Stepwise replacements in a minibinder against the ClpP proteolytic subunit

The target was the ATP-dependent Clp protease proteolytic subunit from Betaproteobacteria.

Target sequence: MKPQELLCGLDDDPNNGGSNNTAFTNLLRYERQAPVRQISYYVCGEIQEPQYYTELFYTLRSAGPTDLIYLHLNSPGGDFDTGLQIINNMQASEAQIITVLEARAYSMAAMIFLAGNDLIVHDNCQLMFHTYSGNFAGKGNEQQAQVVAIASWFQKVMTRICTPFLTKGEIDRIQHGSDVWMDSDEIRRRLARIKRSQGKTVSRQRKGLPAQEDRKG

Starting binder, 93 residues: HREDEIFNLDPERWADYIEAVLERLEEILEEMASRLPPGSPDGKEVRRLLDQVRRAIRNGREGGDDDSASEHFQALIRRVQRILRRIQRIRRR

Predicted starting complex, target first:
């Protein structure tokens, strides 16, 4: 059981110290102050335009190294630029960020989920990854140039955020129009595999000891 | 229960977080110790917790991410939260 789970289980009023919630938004915020600051955001529904997330961006950029931030996700995706801005600010943050898959996280929401420092997967959840979807304007040659540039850029972004959780083969198939769906069981299998790989690497470097007898299992 | 499992994908960042939190708890406990009467029950408990936090800081990066170290870290946070609440209630009288 991790300290983040302990802090969440301390029966404190999650909204003690006030709420910055605004009516009719898909982003809600809750905060707990002591002994360390814990902030919970709920990203429910479509990811909207960036102006609805400026308070989140500020929190991520101003957070300190003892801050714990939960991002609870139940989202079909949405605005690609907003999703990428969220991810970039998560990566820039000094806080420990936990992404929580509450039900579904599709498209950009799936990528936000993977960008957390720690990930929680509830039962009965789904991730889905698909190719970039958008509209292009202009003459035919201008539209073709935009498609090529965006396709290359999207592939790089997905590779940076989603590997090794997604394989290079899966990213290639997504680029060519296949959707990749997975449920909580598959998500957990992939995350457990990644964690085992990291544990072996860290143990070898830090200790310099031979692998334990049961590590070959 | 599997639905509560946390997957940590960056062990060095996790270790940095634990260290930062332990240092914050040390600061809180030092402040509490300076305000409490020497030898009082609360003062003694705070000093025992402070010793535990200081020991955890010295040992925190040597054991890696084993579950026993995580449980000790969780217990320290829980105990600090509890004594903070108790002191806050006394001040409201």
């Amino acid at each position: 059981m991790k300290p983040q789970e302990l802090l969440c289980g301390l029966d404190d009023d999650p909204n003690n110290g006030g709420s910055n919630n605004t009516a009719f938004t898909n982003l809600l915020r809750y905060e707990r102050q002591a002994p360390v600051r814990q902030i919970s955001y709920y990203v429910c529904g479509e990811i909207q335009e960036p102006q609805y997330y400026t308070e989140l961006f500020y929190t991520l950029r101003s957070a300190g190294p003892t801050d714990l931030i939960y991002l609870h996700l139940n989202s079909p995706g949405g605005d690609f630029d907003t999703g990428l801005q969220i991810i970039n600010n998560m990566q820039a943050s000094e806080a420990q960020i936990i992404t929580v898959l509450e039900a579904r996280a599709y498209s950009m929401a799936a990528m936000i989920f993977l960008a957390g420092n720690d990930l929680i997967v509830h039962d009965n959840c789904q991730l889905m990854f698909h190719t970039y979807s958008g509209n292009f304007a202009g003459k035919g040659n201008e539209q073709q140039a935009q498609v090529v540039a965006i396709a290359s850029w999207f592939q790089k972004v997905m590779t940076r955020i989603c590997t090794p959780f997604l394989t290079k083969g899966e990213i290639d198939r997504i680029q060519h129009g296949s959707d990749v769906w997975m449920d909580s069981d598959e998500i957990r299998r992939r995350l457990a595999r990644i964690k085992r790989s990291q544990g072996k690497t860290v143990s070898r470097q830090r200790k310099g000891l031979p692998a334990q007898e049961d590590r070959k299992g | 229960h599997r639905e509560d499992e946390i997957f940590n994908l960056d062990p060095e960042r996790w270790a940095d977080y634990i260290e930062a939190v332990l240092e914050r708890l040390e600061e809180i406990l030092e402040e509490m110790a300076s305000r409490l009467p020497p030898g009082s029950p609360d003062g003694k408990e705070v000093r025992r917790l402070l010793d535990q936090v200081r020991r955890a800081i010295r040992n925190g990066r040597e054991g890696g991410d084993d579950d026993s170290a995580s449980e000790h870290f969780q217990a320290l946070i829980r105990r600090v939260q509890r004594i903070l609440r108790r002191i806050q209630r006394i001040r409201r009288r």

All structures and binding effects described here were predicted by computation; none was measured.

1. The interaction made by the D10N variant was predicted to keep the strength of the baseline, so D10 was retained. This binder residue sits in the loop between strand 1 and helix 1, where the aspartate made only slight contact with the target's N117 and Q198. The asparagine kept only the touch on N117. The modelled pose also shifted: binder N8 lost its hydrogen bond to the target's D118, and P11 lost its contacts with Q198 and V202. Removing a negative charge probably mattered little here because the side chain had so little to do.

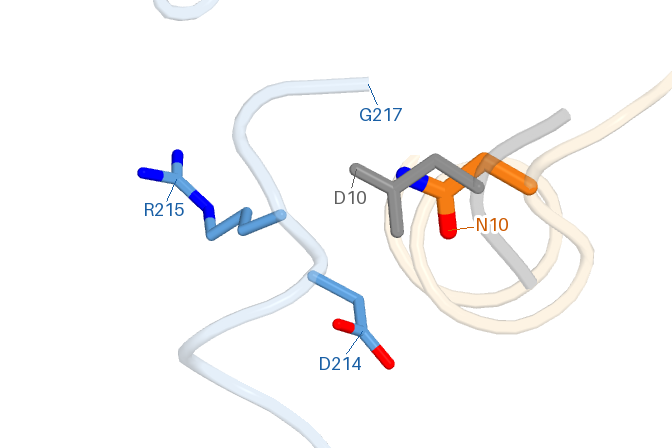
Close-up of D10N, with the old side chain in gray, the new one in orange and the target's D214, R215 and G217 in blue. Throughout, dashed lines are the polar contacts of just the one model drawn; the text follows the consensus of the predictions, so the two can differ.

2. With I6F + R13K + F73N + Q74E, the complex was predicted to form less readily, and the baseline stood. On strand 1, F6 kept the contacts of I6 with the target's D118 and I120 and added I98. On helix 1, K13 still bonded to the backbone of S93 and A95 but lost the hydrogen bond that R13 had made to N117. On helix 3, position 73 had no steady contact before or after, while E74 gained a salt bridge with the target's K195. Elsewhere, P11, L25 and Q81 each lost a contact, the latter two with P35. These losses may have outweighed the new charge pair, but the four replacements cannot be judged separately.

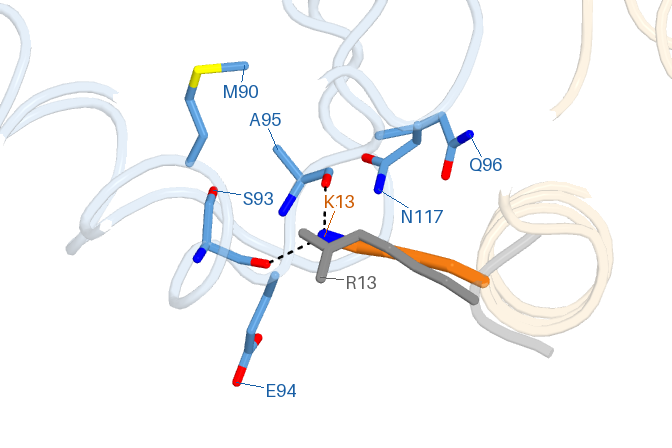
Close-up of R13K, with the target's M90, S93, E94, A95, Q96 and N117.

3. R13Y + A20I + R24N appeared strongly detrimental to binding in the prediction, and none of the three was carried forward. All lie on helix 1. In the baseline, R13 bonded to the backbone of the target's S93 and A95 and to the N117 side chain, A20 lay against P65, and R24 only grazed P35, V36 and T66. The variant could not be placed reliably on the target, so its new contacts cannot be read. Tyrosine lacks arginine's positive charge, which may have contributed, but the effect cannot be assigned to one position.

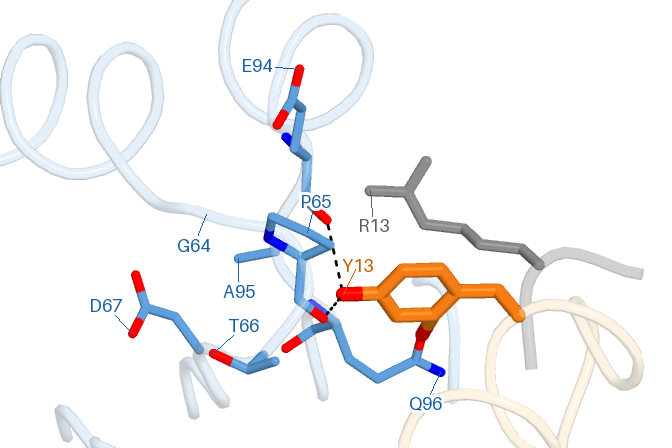
Close-up of R13Y, with the target's G64, P65, T66, D67, E94, A95 and Q96.

4. The call for F7M + P11S + L25V was that predicted binding was far down, and the baseline was unchanged. On strand 1, F7 had paired through its backbone with the target's L119 and covered R188, L191 and A192 with its ring. At the start of helix 1, P11 touched Q198 and V202; further along, L25 met P35. Again the model gave no dependable placement, so there are no new contacts to compare. All three replacements altered nonpolar side chains at the interface, a likely but unseparated cause.

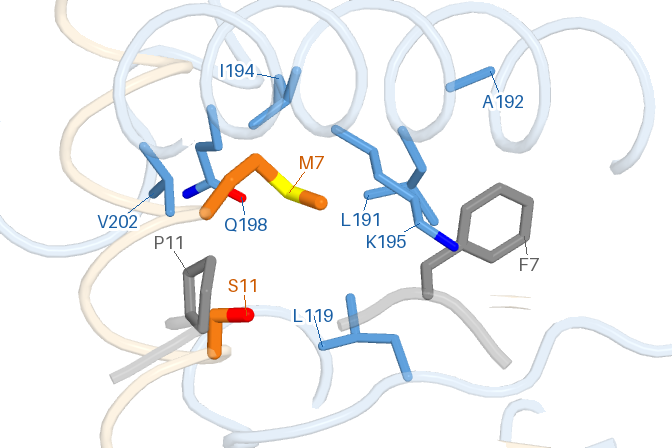
Close-up of F7M and P11S laid onto the earlier design's pose, with the target's L119, L191, A192, I194, K195, Q198 and V202.

5. The D4Y + R13K + A20N + Q81L variant was a keeper, predicted to bind the target better, and all four replacements entered the baseline. On strand 1, D4 had no steady contact, whereas Y4 reached the target's I120 and H122. On helix 1, K13 preserved every contact of R13, including the hydrogen bond to N117, and N20 still lay against P65. On helix 3, L81 kept the contact of Q81 with P35 and added V36. The pose shifted, costing P11, L25 and L84 one contact each. The added nonpolar surface at positions 4 and 81 may have helped, though neither was tested alone.

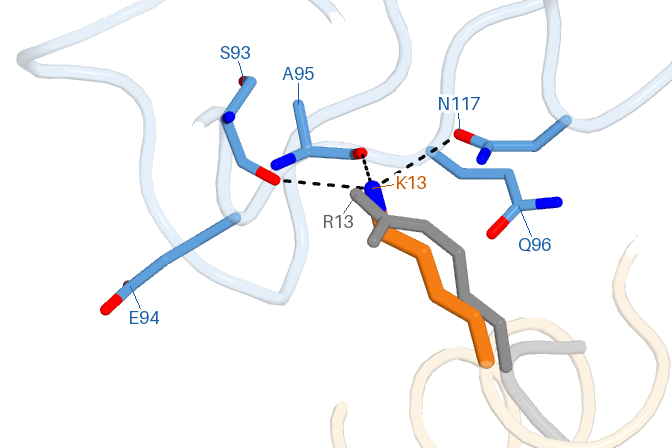
Close-up of R13K, with the target's S93, E94, A95, Q96 and N117.

6. Predicted binding with E3G + I28T + S70D improved, and the three replacements were carried forward. In the N-terminal loop, E3 had only grazed the target's H122; G3 formed a backbone-to-backbone hydrogen bond with D123. Next to it, binder E5 gained a similar bond with V121, and F7 gained contact with V121. On helix 1, T28 made less of P35 than I28 had, and on helix 3 neither S70 nor D70 made steady contact. I6 lost its contact with D118. Extended backbone pairing along strand 1 is a plausible source of the gain, but the replacements were not separated.

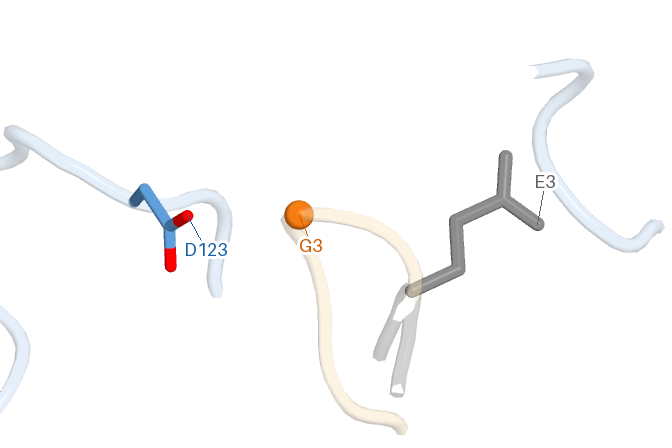
Close-up of E3G, with the target's D123.

7. The interaction made by the L84N variant was predicted to gain strength over the baseline, and N84 was kept. On helix 3, L84 had only brushed the target's P35. The asparagine bonded to the backbone of V36 and also lay against that residue. The pose shifted as well: binder Y17 gained contacts with P65 and D67 and a hydrogen bond to the backbone of T66, while L81 lost P35 and R85 lost the target's L10. As a single replacement, it suggests that a polar side chain suits this site, where it can satisfy exposed backbone.

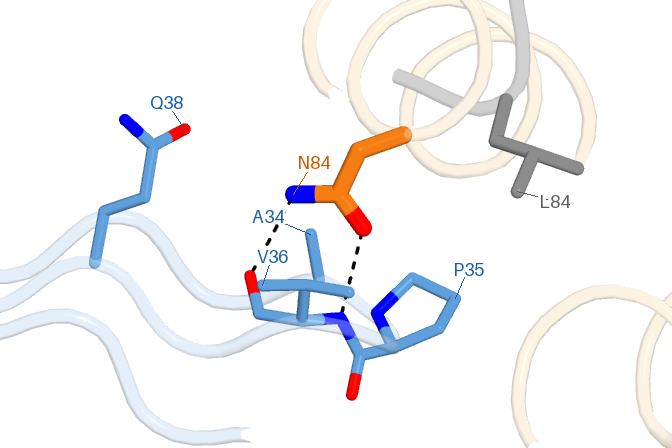
Close-up of L84N, with the old binder laid onto the new pose and the target's A34, P35, V36 and Q38.

8. With I77L, the complex was predicted to form more readily, and L77 joined the baseline. I77, on helix 3, had no steady contact; L77 lay against the target's L6. Other binder residues gained too: Y4 bonded to the backbone of P3, F73 touched D118, and R78 touched M1. Leucine and isoleucine are equally nonpolar and similar in size, so the difference probably lies in the shape of the side chain, which let leucine meet L6.

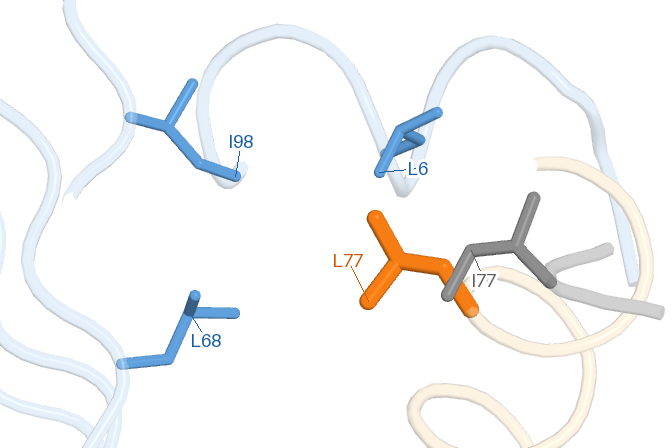
Close-up of I77L, with the target's L6, L68 and I98.

9. I6F appeared inconsequential for predicted binding, and I6 stayed. On strand 1, the phenylalanine touched the same target residues as the isoleucine, D118 and I120. Around it, L9 exchanged K195 for L191, D70 came into contact with K195, Y4 lost its bond to the backbone of P3, and F73 lost D118. Both side chains are nonpolar, which may be why the site accepted either.

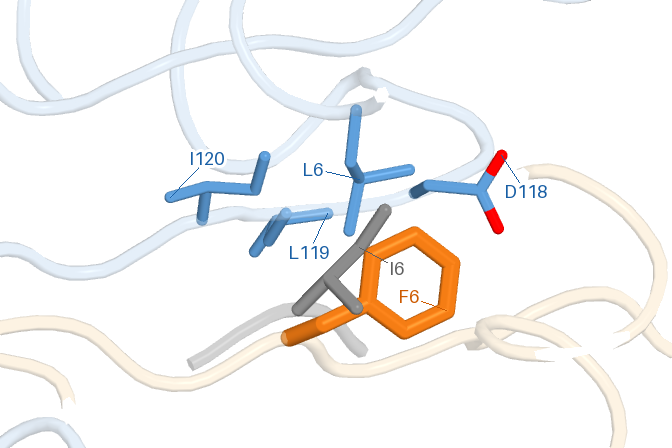
Close-up of I6F, with the target's L6, D118, L119 and I120.

10. The call for Q52E was that predicted binding was flat, and Q52 was retained. This helix 2 residue had no steady contact with the target before or after the replacement, and no other contact changed. A new negative charge this far from the target probably had nothing to act on.

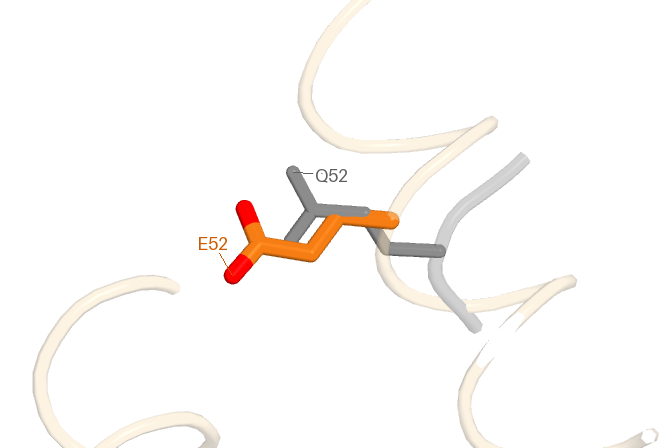
Close-up of Q52E, with no target residue close enough to be drawn.

11. The N8T + Y17W + R79Q variant brought no gain and no loss in predicted binding, so the baseline held. On strand 1, T8 kept the hydrogen bond to the target's D118 and the backbone bond to K195. On helix 1, W17 gave up P65 but gained L68, and its hydrogen bond moved from the backbone of T66 to that of D67. Position 79, on helix 3, made no steady contact either way. Binder R89 and R92 lost their salt bridges with D12 and D13, and F73 lost D118. The main contacts at positions 8 and 17 were largely replaced in kind, which may explain the even result.

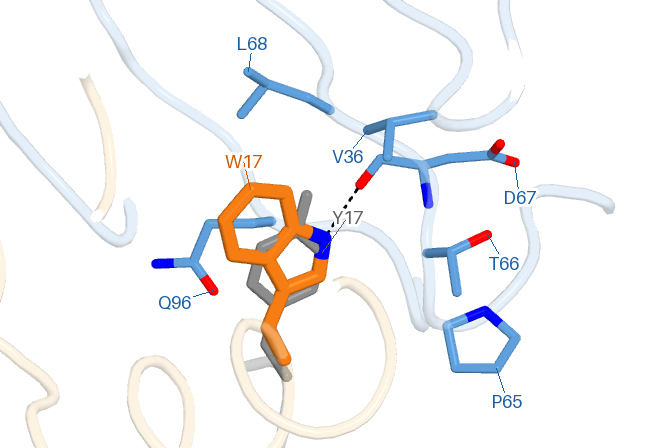
Close-up of Y17W, with the target's V36, P65, T66, D67, L68 and Q96.

12. Predicted binding with Y17W held, and Y17 remained in the baseline. Tested alone, the tryptophan on helix 1 made the same exchange: P65 for L68, and a hydrogen bond to the backbone of D67 in place of T66. Contacts with T66, D67 and Q96 persisted. Both side chains are large, aromatic and able to hydrogen-bond, which probably makes them interchangeable here.

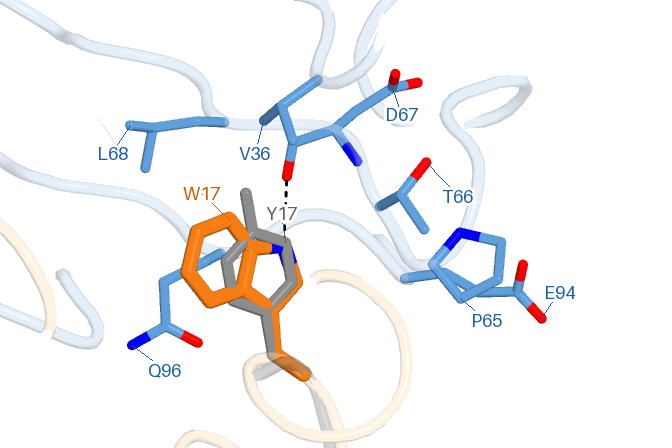
Close-up of Y17W, with the target's V36, P65, T66, D67, L68, E94 and Q96.

13. The interaction made by the D70I variant was predicted to lose strength against the baseline, so D70 was retained. In the current baseline this helix 3 aspartate formed a salt bridge with the target's K195; the isoleucine made no steady contact. Binder N8 and L9 also lost their contacts with K195, and Y4 its bond to the backbone of P3. Because this was a single replacement, losing the opposite charge beside K195 is a likely reason.

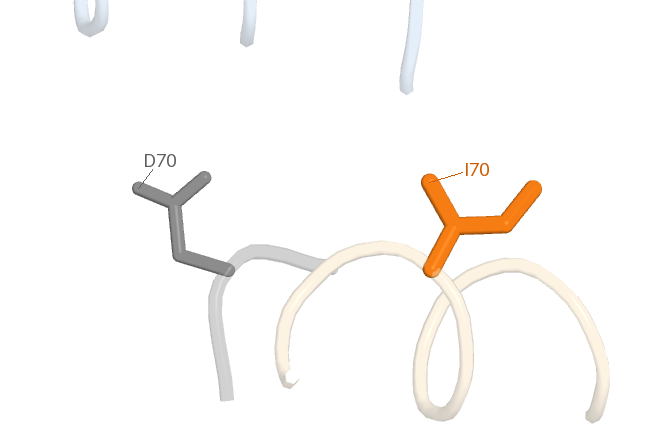
Close-up of D70I, with the old binder laid onto the new pose and no target residue close enough to be drawn.

14. With F7L + N20H + F73S + L77M, the complex was predicted to form less readily, and all four replacements were dropped. On strand 1, L7 kept the backbone pairing with the target's L119 but touched only L191, losing V121, R188 and A192. On helix 1, H20 still met P65. On helix 3, S73 lost D118 and M77 lost L6. H1 and Y4 also lost contacts near the binder's N-terminus. The smaller, non-aromatic side chain at position 7 probably covered less of the target, though its share of the loss is unknown.

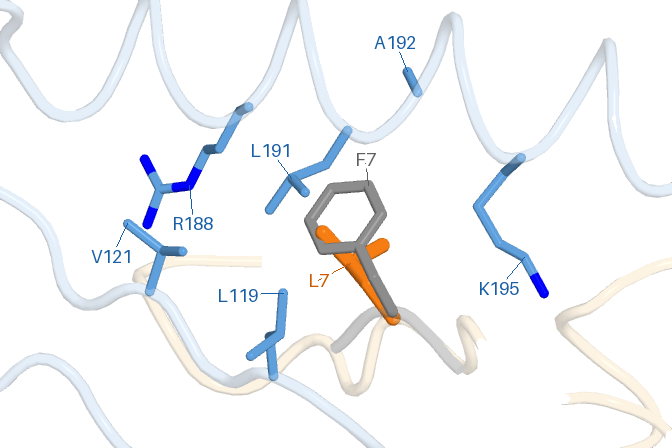
Close-up of F7L, with the target's L119, V121, R188, L191, A192 and K195.

15. V21N + R79Q + L81Y + R91I appeared strongly detrimental to binding in the prediction, and the baseline stood. On helix 1, N21 gained a hydrogen bond to the backbone of the target's T66 but lost V36. On helix 3, Y81 lost L6 and only grazed Q38 and L68, which L81 had covered; position 79 stayed out of contact, and I91 lost a slight touch on P35. The pose shifted, and Y4 lost contacts with P3 and L7. Reduced nonpolar contact at positions 21 and 81 may have contributed, but the variant does not separate them.

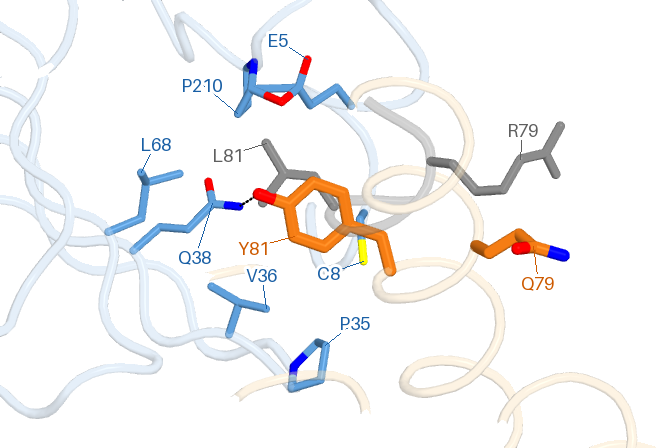
Close-up of L81Y and R79Q, with the target's E5, C8, P35, V36, Q38, L68 and P210.

16. The call for K13M + V21I + N84Q was that predicted binding was far down, and none was adopted. On helix 1, M13 still touched the target's N117 but lost all of K13's hydrogen bonds, to N117 and to the backbone of S93 and A95. I21 kept the contacts of V21 with V36 and T66. On helix 3, Q84 kept the bond to the backbone of V36 and added contacts with A34 and P35, but lost the hydrogen bond to Q38. Methionine's lack of charge and hydrogen-bonding ability is the likeliest contributor, though the three were tested together.

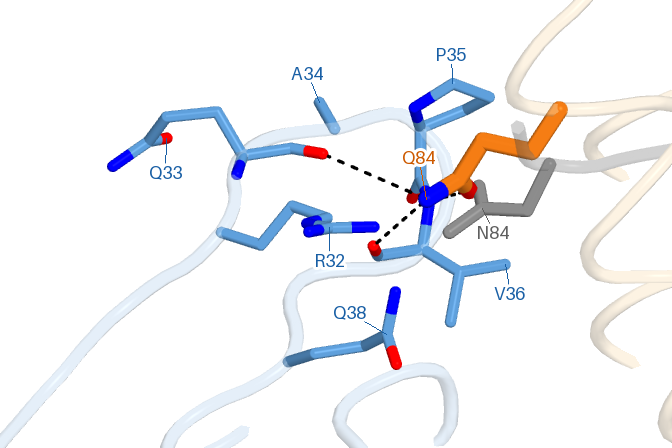
Close-up of N84Q, with the target's R32, Q33, A34, P35, V36 and Q38.

The overall best was the design reached with I77L in paragraph 8, predicted to bind far better than the starting binder. It carries E3G, D4Y, R13K, A20N, I28T, S70D, I77L, Q81L and L84N.

Final binder: HRGYEIFNLDPEKWADYIENVLERLEETLEEMASRLPPGSPDGKEVRRLLDQVRRAIRNGREGGDDDSADEHFQALLRRVLRINRRIQRIRRR

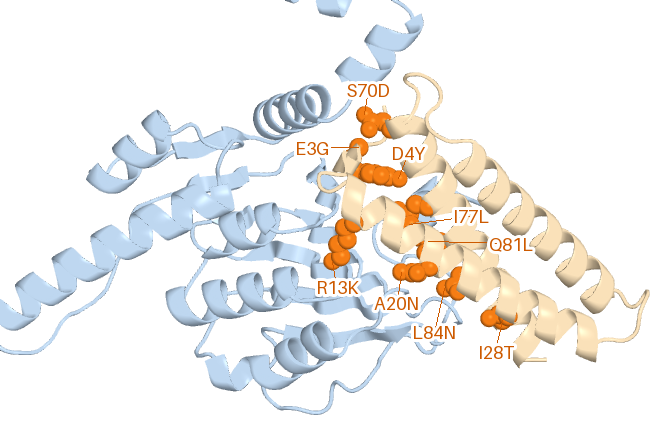
The whole final complex, with the target in pale blue, the binder in pale orange and the side chains that differ from the start as orange spheres.

What the predictions favor against this target is a strand, two helices and a few well-placed polar groups. Along binder strand 1, backbone pairing with the target's L119 and V121 is worth preserving, with a nonpolar residue at position 6, where isoleucine and phenylalanine scored alike, and phenylalanine at position 7. Both variants that replaced F7 were predicted to be worse, though always alongside other changes.

On helix 1, position 13 calls for a long, positively charged side chain that can reach N117 and the backbone of S93 and A95. Lysine served in an improved variant, while tyrosine and methionine appeared only in much weaker ones. Position 17 favors a large aromatic, tyrosine or tryptophan. Valine is the safest choice at position 21, since the variants carrying asparagine or isoleucine both fell far, for reasons that remain unseparated.

On helix 3, the clearest lessons come from single replacements: asparagine at position 84 to bond with the backbone of V36, leucine at 77 to meet L6, and a negative charge at 70 to face K195. Leucine at 81 is also favored, with less certainty. The predictions advise against removing the charge at 13 or 70, trimming the aromatic at 7, or expecting gains from position 52, which does not touch the target.